Designing a minibinder against a PrcB family protein

The binder covered a surface of a protease complex subunit PrcB family protein from a Clostridiales bacterium. This surface ran from a strand through a short helical turn to a neighbouring helix and nearby loops, and mixed hydrophobic side chains with charged and polar ones. All structures and binding effects described here came from computation, not measurement.

Target sequence: MRKSTHCAPSVINCGARKGCRRVPEVPELEFRSISIFQAPPQVERMVQQQRKEEGAAVYVSDDAVYIVVARGEKPTGGYGIKVVDIKEEGGDFDVHVEYSDPKPGQMVAQVVTHPFAVVKADLKDISRDTSFRFYIDGNRSWVHTARYLGE

Starting binder, 68 residues: DIEEEREKVKKIIKRMGLTADEIENYMSELLEMYKEDKKHRKKYKRILIALAYYMDDKEWLEIIKKLQ

Here is the predicted structure of the unmutated complex.
């Protein structure tokens, strides 16, 4: 009879419910994009300033981790940014981000925009020294630690 | 509940300084989140309704009425 579930030890160190041989596979981490309208007030206040400049930040608020990435000011609509993956590496985290640009000839709104993304993540065992390494389309960009809000 | 969301949306729009075009882009993103994330559908729909009322946008309200 074949086992269909995860081993007990591996459940603790991953956000997915997959087998006990999680070490050879990248752990699945649960995260989701959220709208700014879903962010806690403390995080929203940080995003208000963050979106004005290209950059990234990590916040902890009420025991949840929020990752913010921003492209700064863009001359038109049609620019995008998305967190596509978060991987744990040696107690730190790699955050993979994709930019998207308007295609040549694409119809876009002719207004200044500030593209950003907010992710709520279920990350465990974060310490003051945990690093979040950001990769934009595969290229290393920023490294940050979490900033604790609401203290 | 919907009245609380409408006030929250209004405050965020004012604090962030969101333009009408930016709001419409976020409404499109929320609709995609609604389609892809069934666990949070009620929340996405409530936010969409609040934004549609803020924008006074009949086309968006018709789109939202067709959602579950």
């Amino acid at each position: 009879m074949r086992k269909s579930t995860h081993c007990a030890p591996s459940v603790i160190n991953c956000g997915a419910r997959k087998g006990c041989r999680r070490v050879p596979e990248v752990p699945e981490l649960e995260f989701r994009s959220i709208s700014i309208f879903q962010a806690p007030p403390q995080v929203e206040r940080m995003v208000q300033q963050q979106r004005k400049e290209e950059g990234a930040a990590v916040y902890v608020s009420d025991d949840a981790v929020y990752i913010v990435v921003a492209r700064g000011e863009k001359p038109t609509g049609g620019y995008g940014i998305k967190v596509v993956d978060i991987k744990e590496e040696g107690g730190d985290f790699d955050v993979h981000v994709e930019y998207s640009d308007p295609k040549p000839g694409q119809m876009v709104a002719q207004v200044v925009t500030h593209p950003f993304a907010v992710v709520k993540a279920d990350l465990k065992d974060i310490s003051r020294d945990t690093s979040f390494r950001f990769y934009i389309d595969g290229n290393r960009s920023w490294v940050h630690t979490a900033r604790y809000l609401g203290e | 509940d919907i009245e609380e969301e409408r006030e929250k949306v209004k405050k965020i729009i004012k604090r962030m300084g969101l333009t009408a075009d930016e709001i419409e882009n976020y409404m499109s993103e929320l609709l995609e989140m609604y389609k892809e994330d069934k666990k949070h559908r009620k929340k996405y729909k409530r936010i969409l309704i609040a934004l549609a009322y803020y924008m006074d946008d009949k086309e968006w309200l018709e789109i939202i009425k067709k959602l579950q």

At the start, the binder's three helices gathered around target F37, with polar contacts to target E44 and R51 alongside. Each step made one or more swaps in the binder and compared the variant with the parent, the best design up to that point.

Step 1. The swaps were M16W, L18V, Y26V and L51T. Binder M16, in helix 1, had rested against target I36, Q48, R51 and F116, while L18, Y26 and L51 all touched target F37. Relative to the parent, the variant was predicted to bind far worse, and it was dropped. It had no reliable placement on the target. Shrinking several side chains around target F37 may have hollowed out the interface, though the bulky tryptophan could also have interfered.

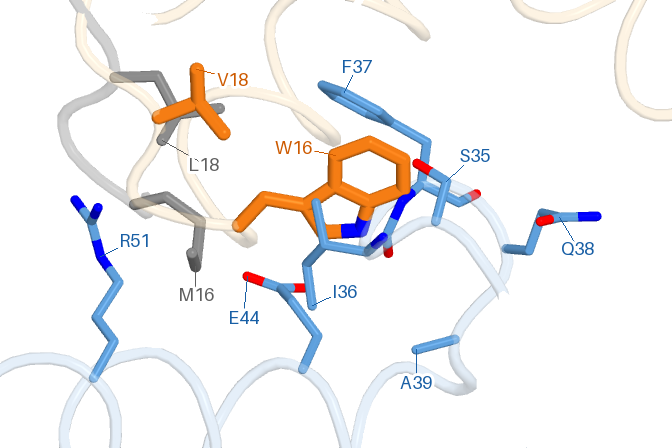
M16W and L18V laid onto the parent's pose near target I36, F37, E44 and R51, with old side chains gray, new ones orange and target residues blue. In every panel, a dashed line is a polar contact in that particular model; the text follows the consensus of the predictions, so the two can differ.

Step 2. M16Q replaced the same methionine, and K43E changed a helix 3 lysine that lay against target Q38. Predicted binding improved, and both swaps were kept. Binder Q16 hydrogen-bonded to target R51 and to both the backbone and side chain of target E44. Binder E43 formed a salt bridge with target R32 and a hydrogen bond with target Q38. An amide can both donate and accept hydrogen bonds, which plausibly suited a site between opposite charges, but either swap could have supplied the gain.

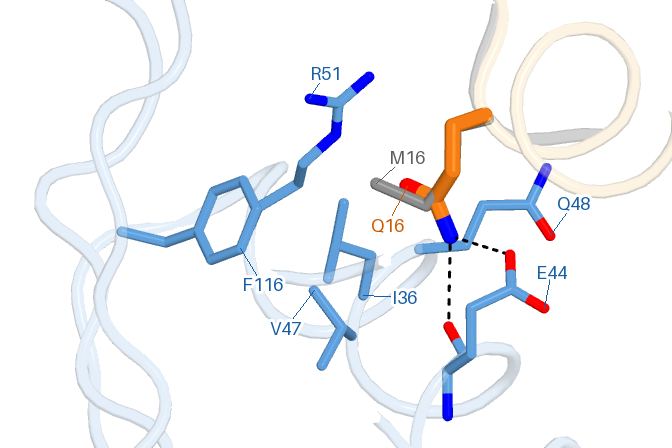
M16Q among target I36, E44, V47, Q48, R51 and F116.

Step 3. Here Y26I was examined, at a helix 2 position that touched target I36, F37 and F116. Modelled binding was enhanced, and the swap was carried forward. The isoleucine touched only target F37, while binder D21 regained a contact with target V111 lost in step 2. The contacts did not readily explain the gain; perhaps the smaller side chain let helix 2 settle more comfortably.

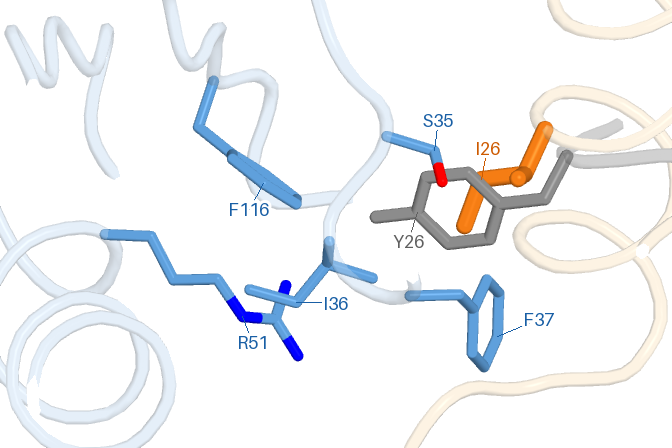
Y26I beside target I36, F37 and F116.

Step 4. K8L, I13Y, L30V and E32Q were made together. Binder K8 had hydrogen-bonded to the backbone of target F37, I13 had touched its side chain, and L30 had met target S35; E32 had no lasting contact. The result was expected to be a far poorer binder than the parent and was discarded. No dependable pose emerged. Leucine could not supply the lysine's hydrogen bond, and tyrosine may have crowded target F37, but neither effect was isolated.

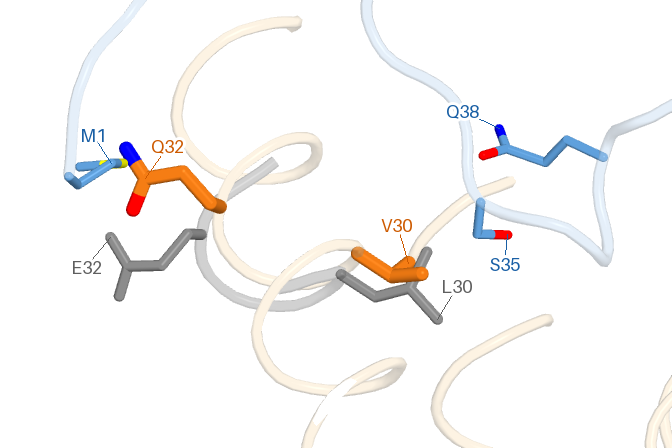
E32Q and L30V laid onto the parent's pose, with target M1, S35 and Q38.

Step 5. L18F changed a loop residue that only grazed target F37 and R51, and I26M changed the isoleucine next to target F37. The pair seemed to help predicted binding, and both were retained. Binder F18 reached target I36, F37, R51 and F116, while M26 kept the contact with target F37. The larger ring probably filled a hydrophobic recess, apparently outweighing the loss of the salt bridge between binder E43 and target R32.

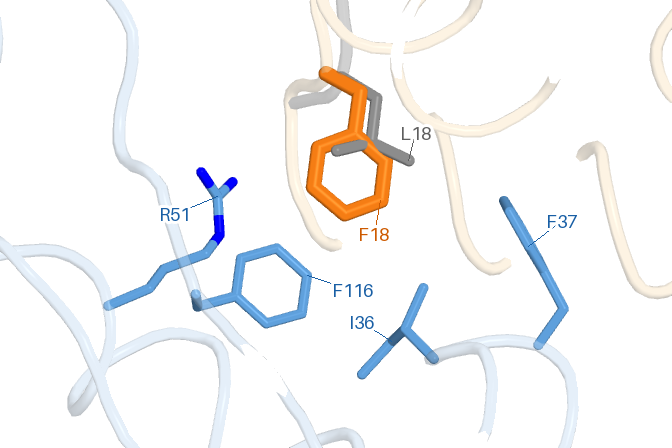
L18F among target I36, F37, R51 and F116.

Step 6. The swaps were I12T, E22K, M26S and L30F. Binder I12 had touched target F37 and E44, M26 target F37, and L30 target S35. Binder E22 had paired with target R51 and hydrogen-bonded to the backbone of target H114. The combination was predicted to hinder binding severely and was rejected. Its position on the target was uncertain. A lysine facing an arginine, together with smaller, polar groups around target F37, offered a plausible explanation.

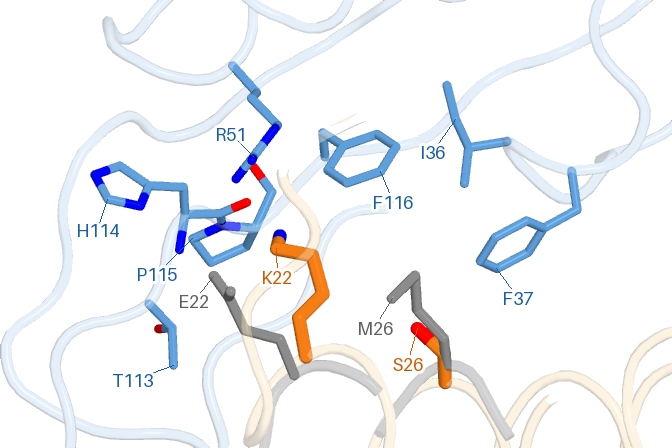
E22K and M26S laid onto the parent's pose near target F37, R51, H114 and F116.

Step 7. F18R alone replaced the ring lying among target I36, F37, R51 and F116. The variant was computed to bind far worse than the parent, which was kept. No convincing pose was found. Arginine would have brought a charge into a largely hydrophobic site, next to the like charge of target R51.

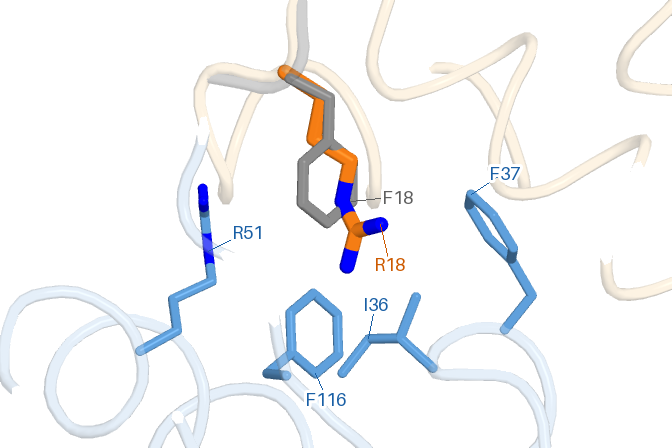
F18R laid onto the parent's pose, with target I36, F37, R51 and F116.

Step 8. D21V, N25E, R46M and D56K were combined. Of the old residues, only D21, in helix 2, touched the target consistently, at A109 and V111. Computed binding improved, and all four swaps entered the parent. Binder V21 met the same nonpolar residues, probably a better match for valine than for a carboxylate. Binder E25 gained a hydrogen bond to the backbone of target G78. Binder M46 and K56 made no lasting contact, and the credit could not be divided.

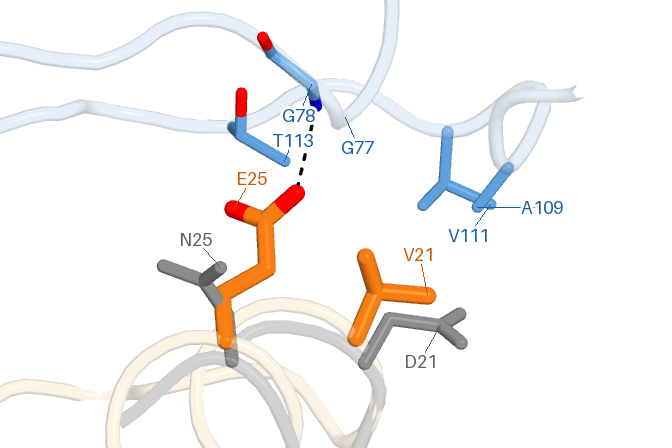
D21V and N25E near target G78, A109 and V111.

Step 9. R15Q and L30M were examined next. Binder R15 had formed a salt bridge with target E44, and L30 had lain against target S35. Predicted binding was diminished, and neither swap was kept. Binder Q15 preserved a hydrogen bond from its backbone to target Q48 but lost the salt bridge, while M30 still met target S35. The glutamine may have offered nothing in place of the lost pairing, although the methionine could have contributed.

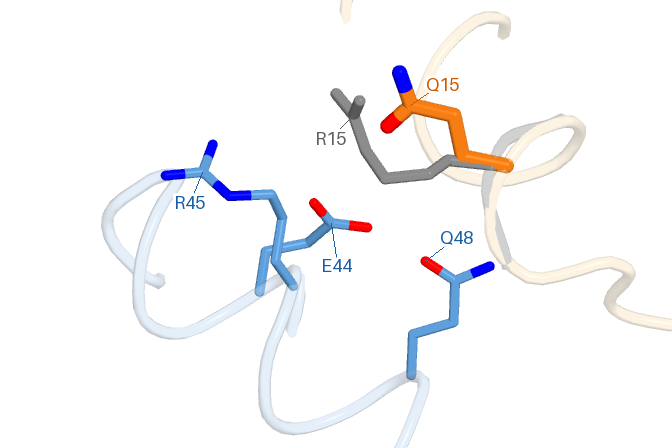
R15Q beside target E44, R45 and Q48.

Step 10. F18L restored the original leucine in place of the ring among target I36, F37, R51 and F116, and M33V shortened a side chain lying on target S33 and I34. This was predicted to be a poorer binder, so the parent stood. Binder L18 only brushed target F37 and R51, and V33 scarcely reached target S33. Binder M26 shifted from target F37 to F116, and contacts with target H114 and S35 were lost. Both replacements were probably too small for their sites.

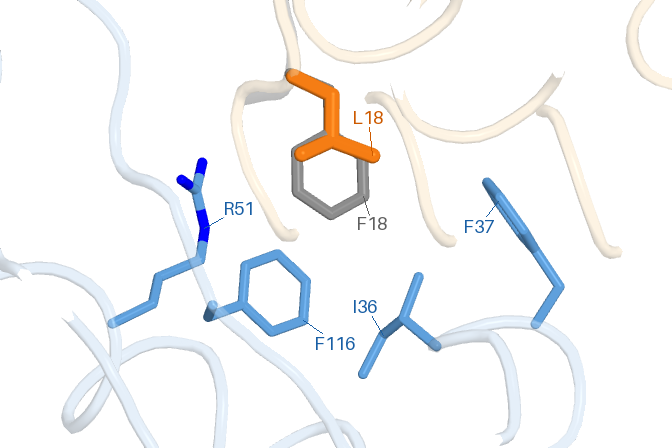
F18L among target I36, F37, R51 and F116.

Step 11. E22Q neutralized the glutamate that engaged target R51, T113 and H114. Y44D replaced a helix 3 tyrosine that hydrogen-bonded to target R32 and leaned on target Q38. The pair seemed to hurt modelled binding and was set aside. Binder Q22 made only glancing contacts, while D44 hydrogen-bonded to target Q38 and binder H40 to target R32. Since glutamine resembles glutamate in shape, its faded contacts suggested that charge mattered at position 22.

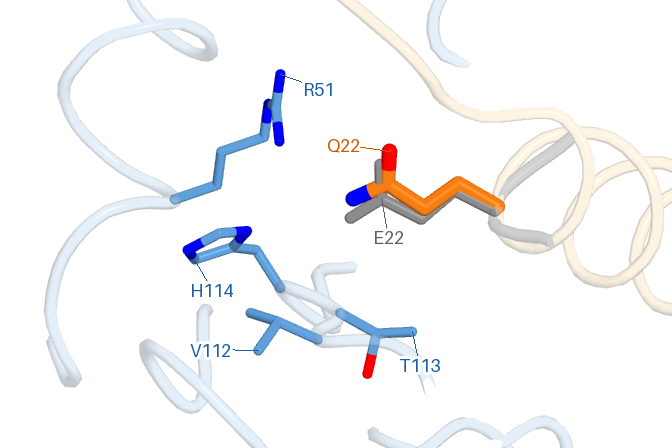
E22Q near target R51, T113 and H114.

Step 12. Q16R replaced the glutamine bridging target E44 and R51, and Y44T replaced the tyrosine beside target R32 and Q38. These swaps were predicted to hinder binding greatly and were not adopted. Binder R16 still touched target Q48 but lost the hydrogen bonds, T44 hardly reached target Q38, and binder F18 slipped off target F37. Arginine was probably too long for the site and poorly matched to target R51.

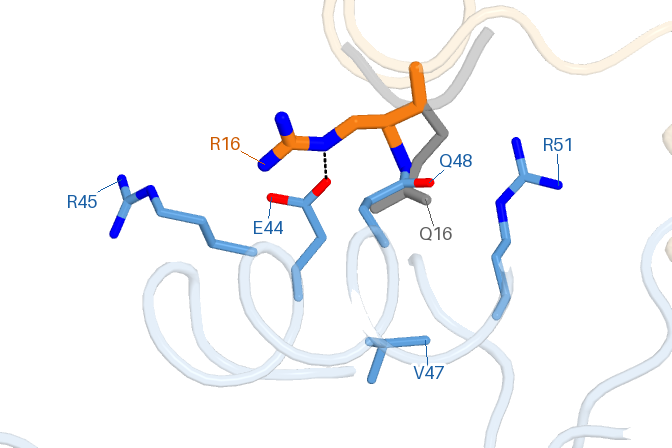
Q16R among target E44, Q48 and R51.

Step 13. F18Y added a hydroxyl to the ring that contacted target I36, F37, R51 and F116. Relative to the parent, the variant was predicted to bind worse, and phenylalanine stayed. The tyrosine kept the other contacts but lost target F37. Being aromatic was apparently not enough: the hydroxyl may have displaced the ring or been costly to bury.

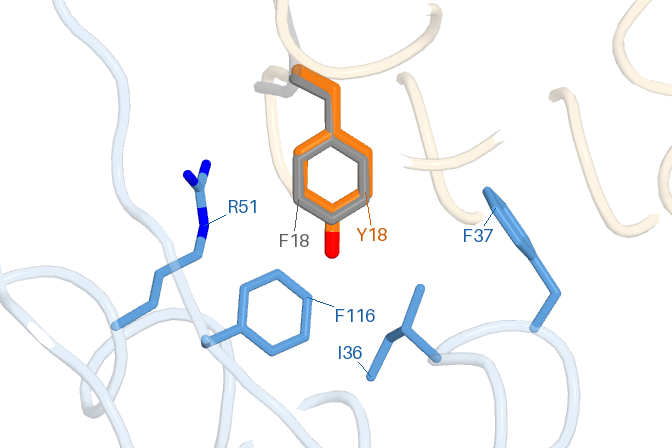
F18Y among target I36, F37, R51 and F116.

Step 14. K8T, R15F, Q16V and E22D changed residues that made polar contacts with target E44, R51 and H114 and the backbone of target F37. Predicted binding worsened sharply, and the variant was dropped. The binder took a different pose, with F15 grazing target M107, V16 on target A109, D22 at target G77 and G78, and T8 without a stable partner. The lost polar contacts had probably helped to set its orientation.

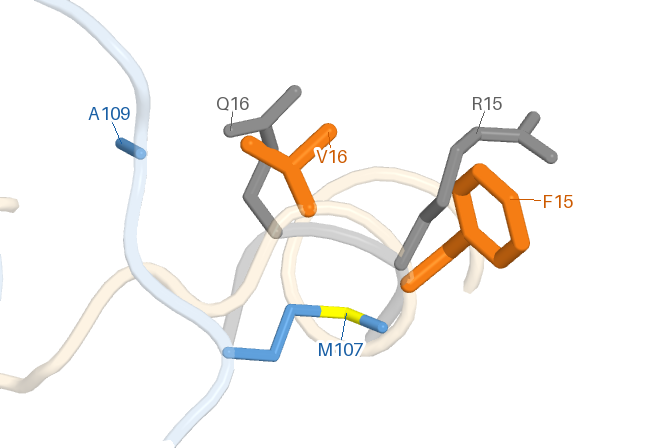
Q16V and R15F near target M107 and A109, with the parent laid onto the variant's pose.

Step 15. Here E25R and L51P were examined. Binder E25 had hydrogen-bonded to the backbone of target G78, and L51, in helix 3, had touched target F37. Computed binding was greatly diminished, and the parent remained. Binder R25 bonded instead to the backbone of target Y79, and P51 still touched target F37. However, binder F18 lost target F37, and E22 lost a hydrogen bond to target H114. Proline may have distorted the helix, though the charge reversal was another possible cause.

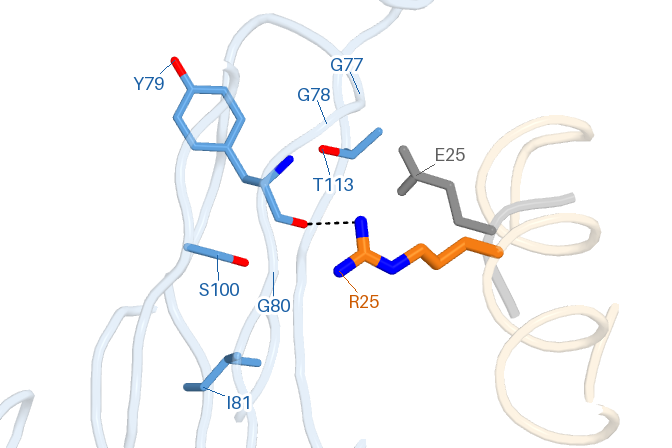
E25R near target G77, G78 and Y79.

Step 16. V9F and I13L changed helix 1 residues touching target F37. E22V and E25D changed the glutamates that engaged target R51, H114 and G78. The variant was expected to be a far poorer binder and was discarded. It could not be placed with confidence. Valine could not make the salt bridge, aspartate had less reach, and phenylalanine may have crowded target F37; their separate effects were unknown.

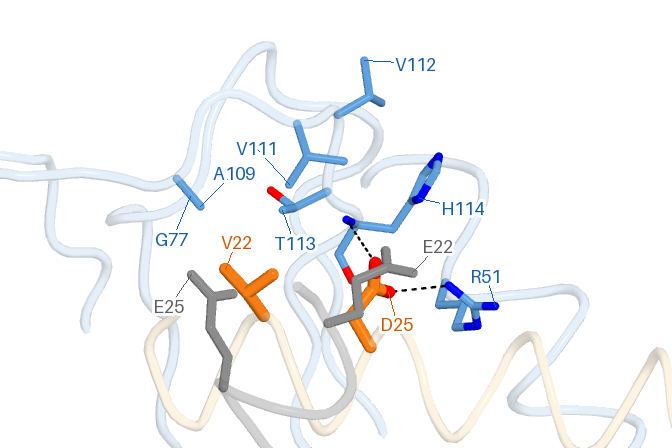
E22V and E25D with target R51, G77, T113 and H114.

Step 17. R15Y replaced the arginine paired with target E44, and M33W enlarged the residue on target S33 and I34. The pair seemed roughly neutral for predicted binding, so the parent was kept. Binder Y15 lay against target E44, R45 and Q48, and W33 extended to target S35. Binder L30 lost target S35, and E22 lost a hydrogen bond to target H114. Broader packing may have offset these losses, and the salt bridge at position 15 appeared replaceable.

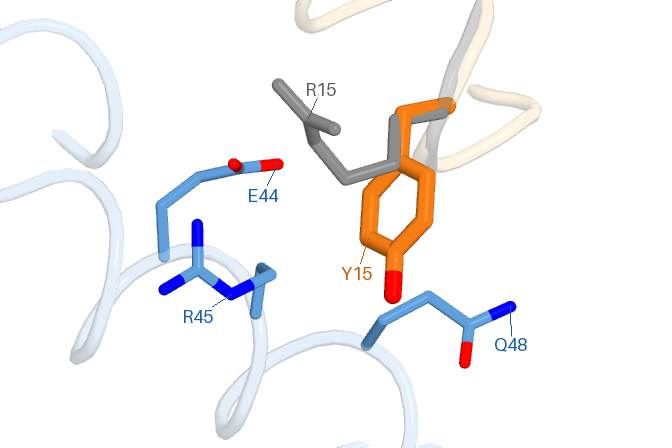
R15Y beside target E44, R45 and Q48.

Step 18. Q16H replaced the glutamine bonded to target E44 and R51, and I47E changed a helix 3 residue touching target F37 and Q38. The swaps were predicted to hinder binding and were rejected. Binder H16 kept the hydrogen bonds to target E44 but not the side-chain bond to target R51. Binder E47 and F18 both lost target F37. A new salt bridge between binder E36 and target K82 apparently did not compensate for the thinner hydrophobic packing.

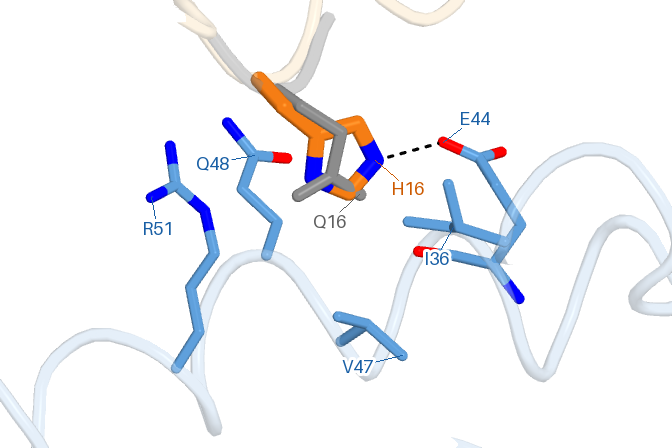
Q16H among target I36, E44, V47, Q48 and R51.

The best design was the one from step 8, carrying M16Q, L18F, D21V, N25E, Y26M, K43E, R46M and D56K. It had a confidently modelled interface and was predicted to bind far better than the starting binder.

Final binder: DIEEEREKVKKIIKRQGFTAVEIEEMMSELLEMYKEDKKHRKEYKMILIALAYYMKDKEWLEIIKKLQ

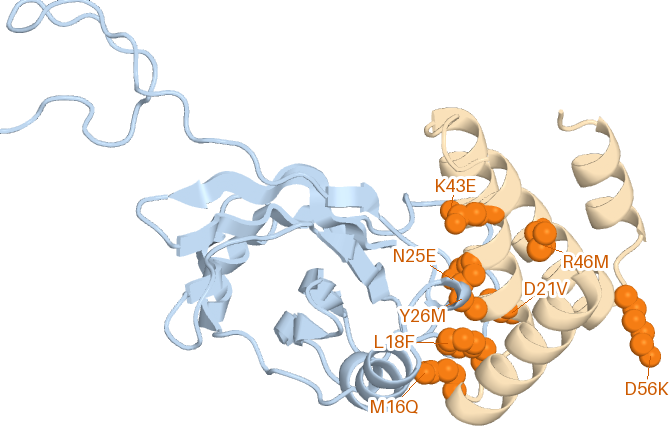
The whole final complex, with the target pale blue, the binder pale orange and side chains that differ from the start as orange spheres.

The predictions favored a hydrophobic enclosure for target F37, built from binder V9, I12, I13, F18, M26, I47 and L51. The clearest preference was for phenylalanine at binder position 18, where tyrosine and arginine each fared worse as single swaps. At position 26, isoleucine outperformed tyrosine, and methionine served in the best design.

Around this centre, the predictions favored binder Q16 between target E44 and R51, E22 facing target R51 and H114, and K8 bonded to the backbone of target F37. At the edges, the best design placed V21 on target A109 and V111, E25 at target G78, and E43 and Y44 by target Q38, although these choices were tested only in combinations. Binder positions 15 and 33 accepted large aromatic residues when changed together. The features to avoid, as far as the combined swaps could show, were small or charged side chains in the enclosure around target F37, positive charge facing target R51, loss of the glutamate at position 22, and proline within helix 3.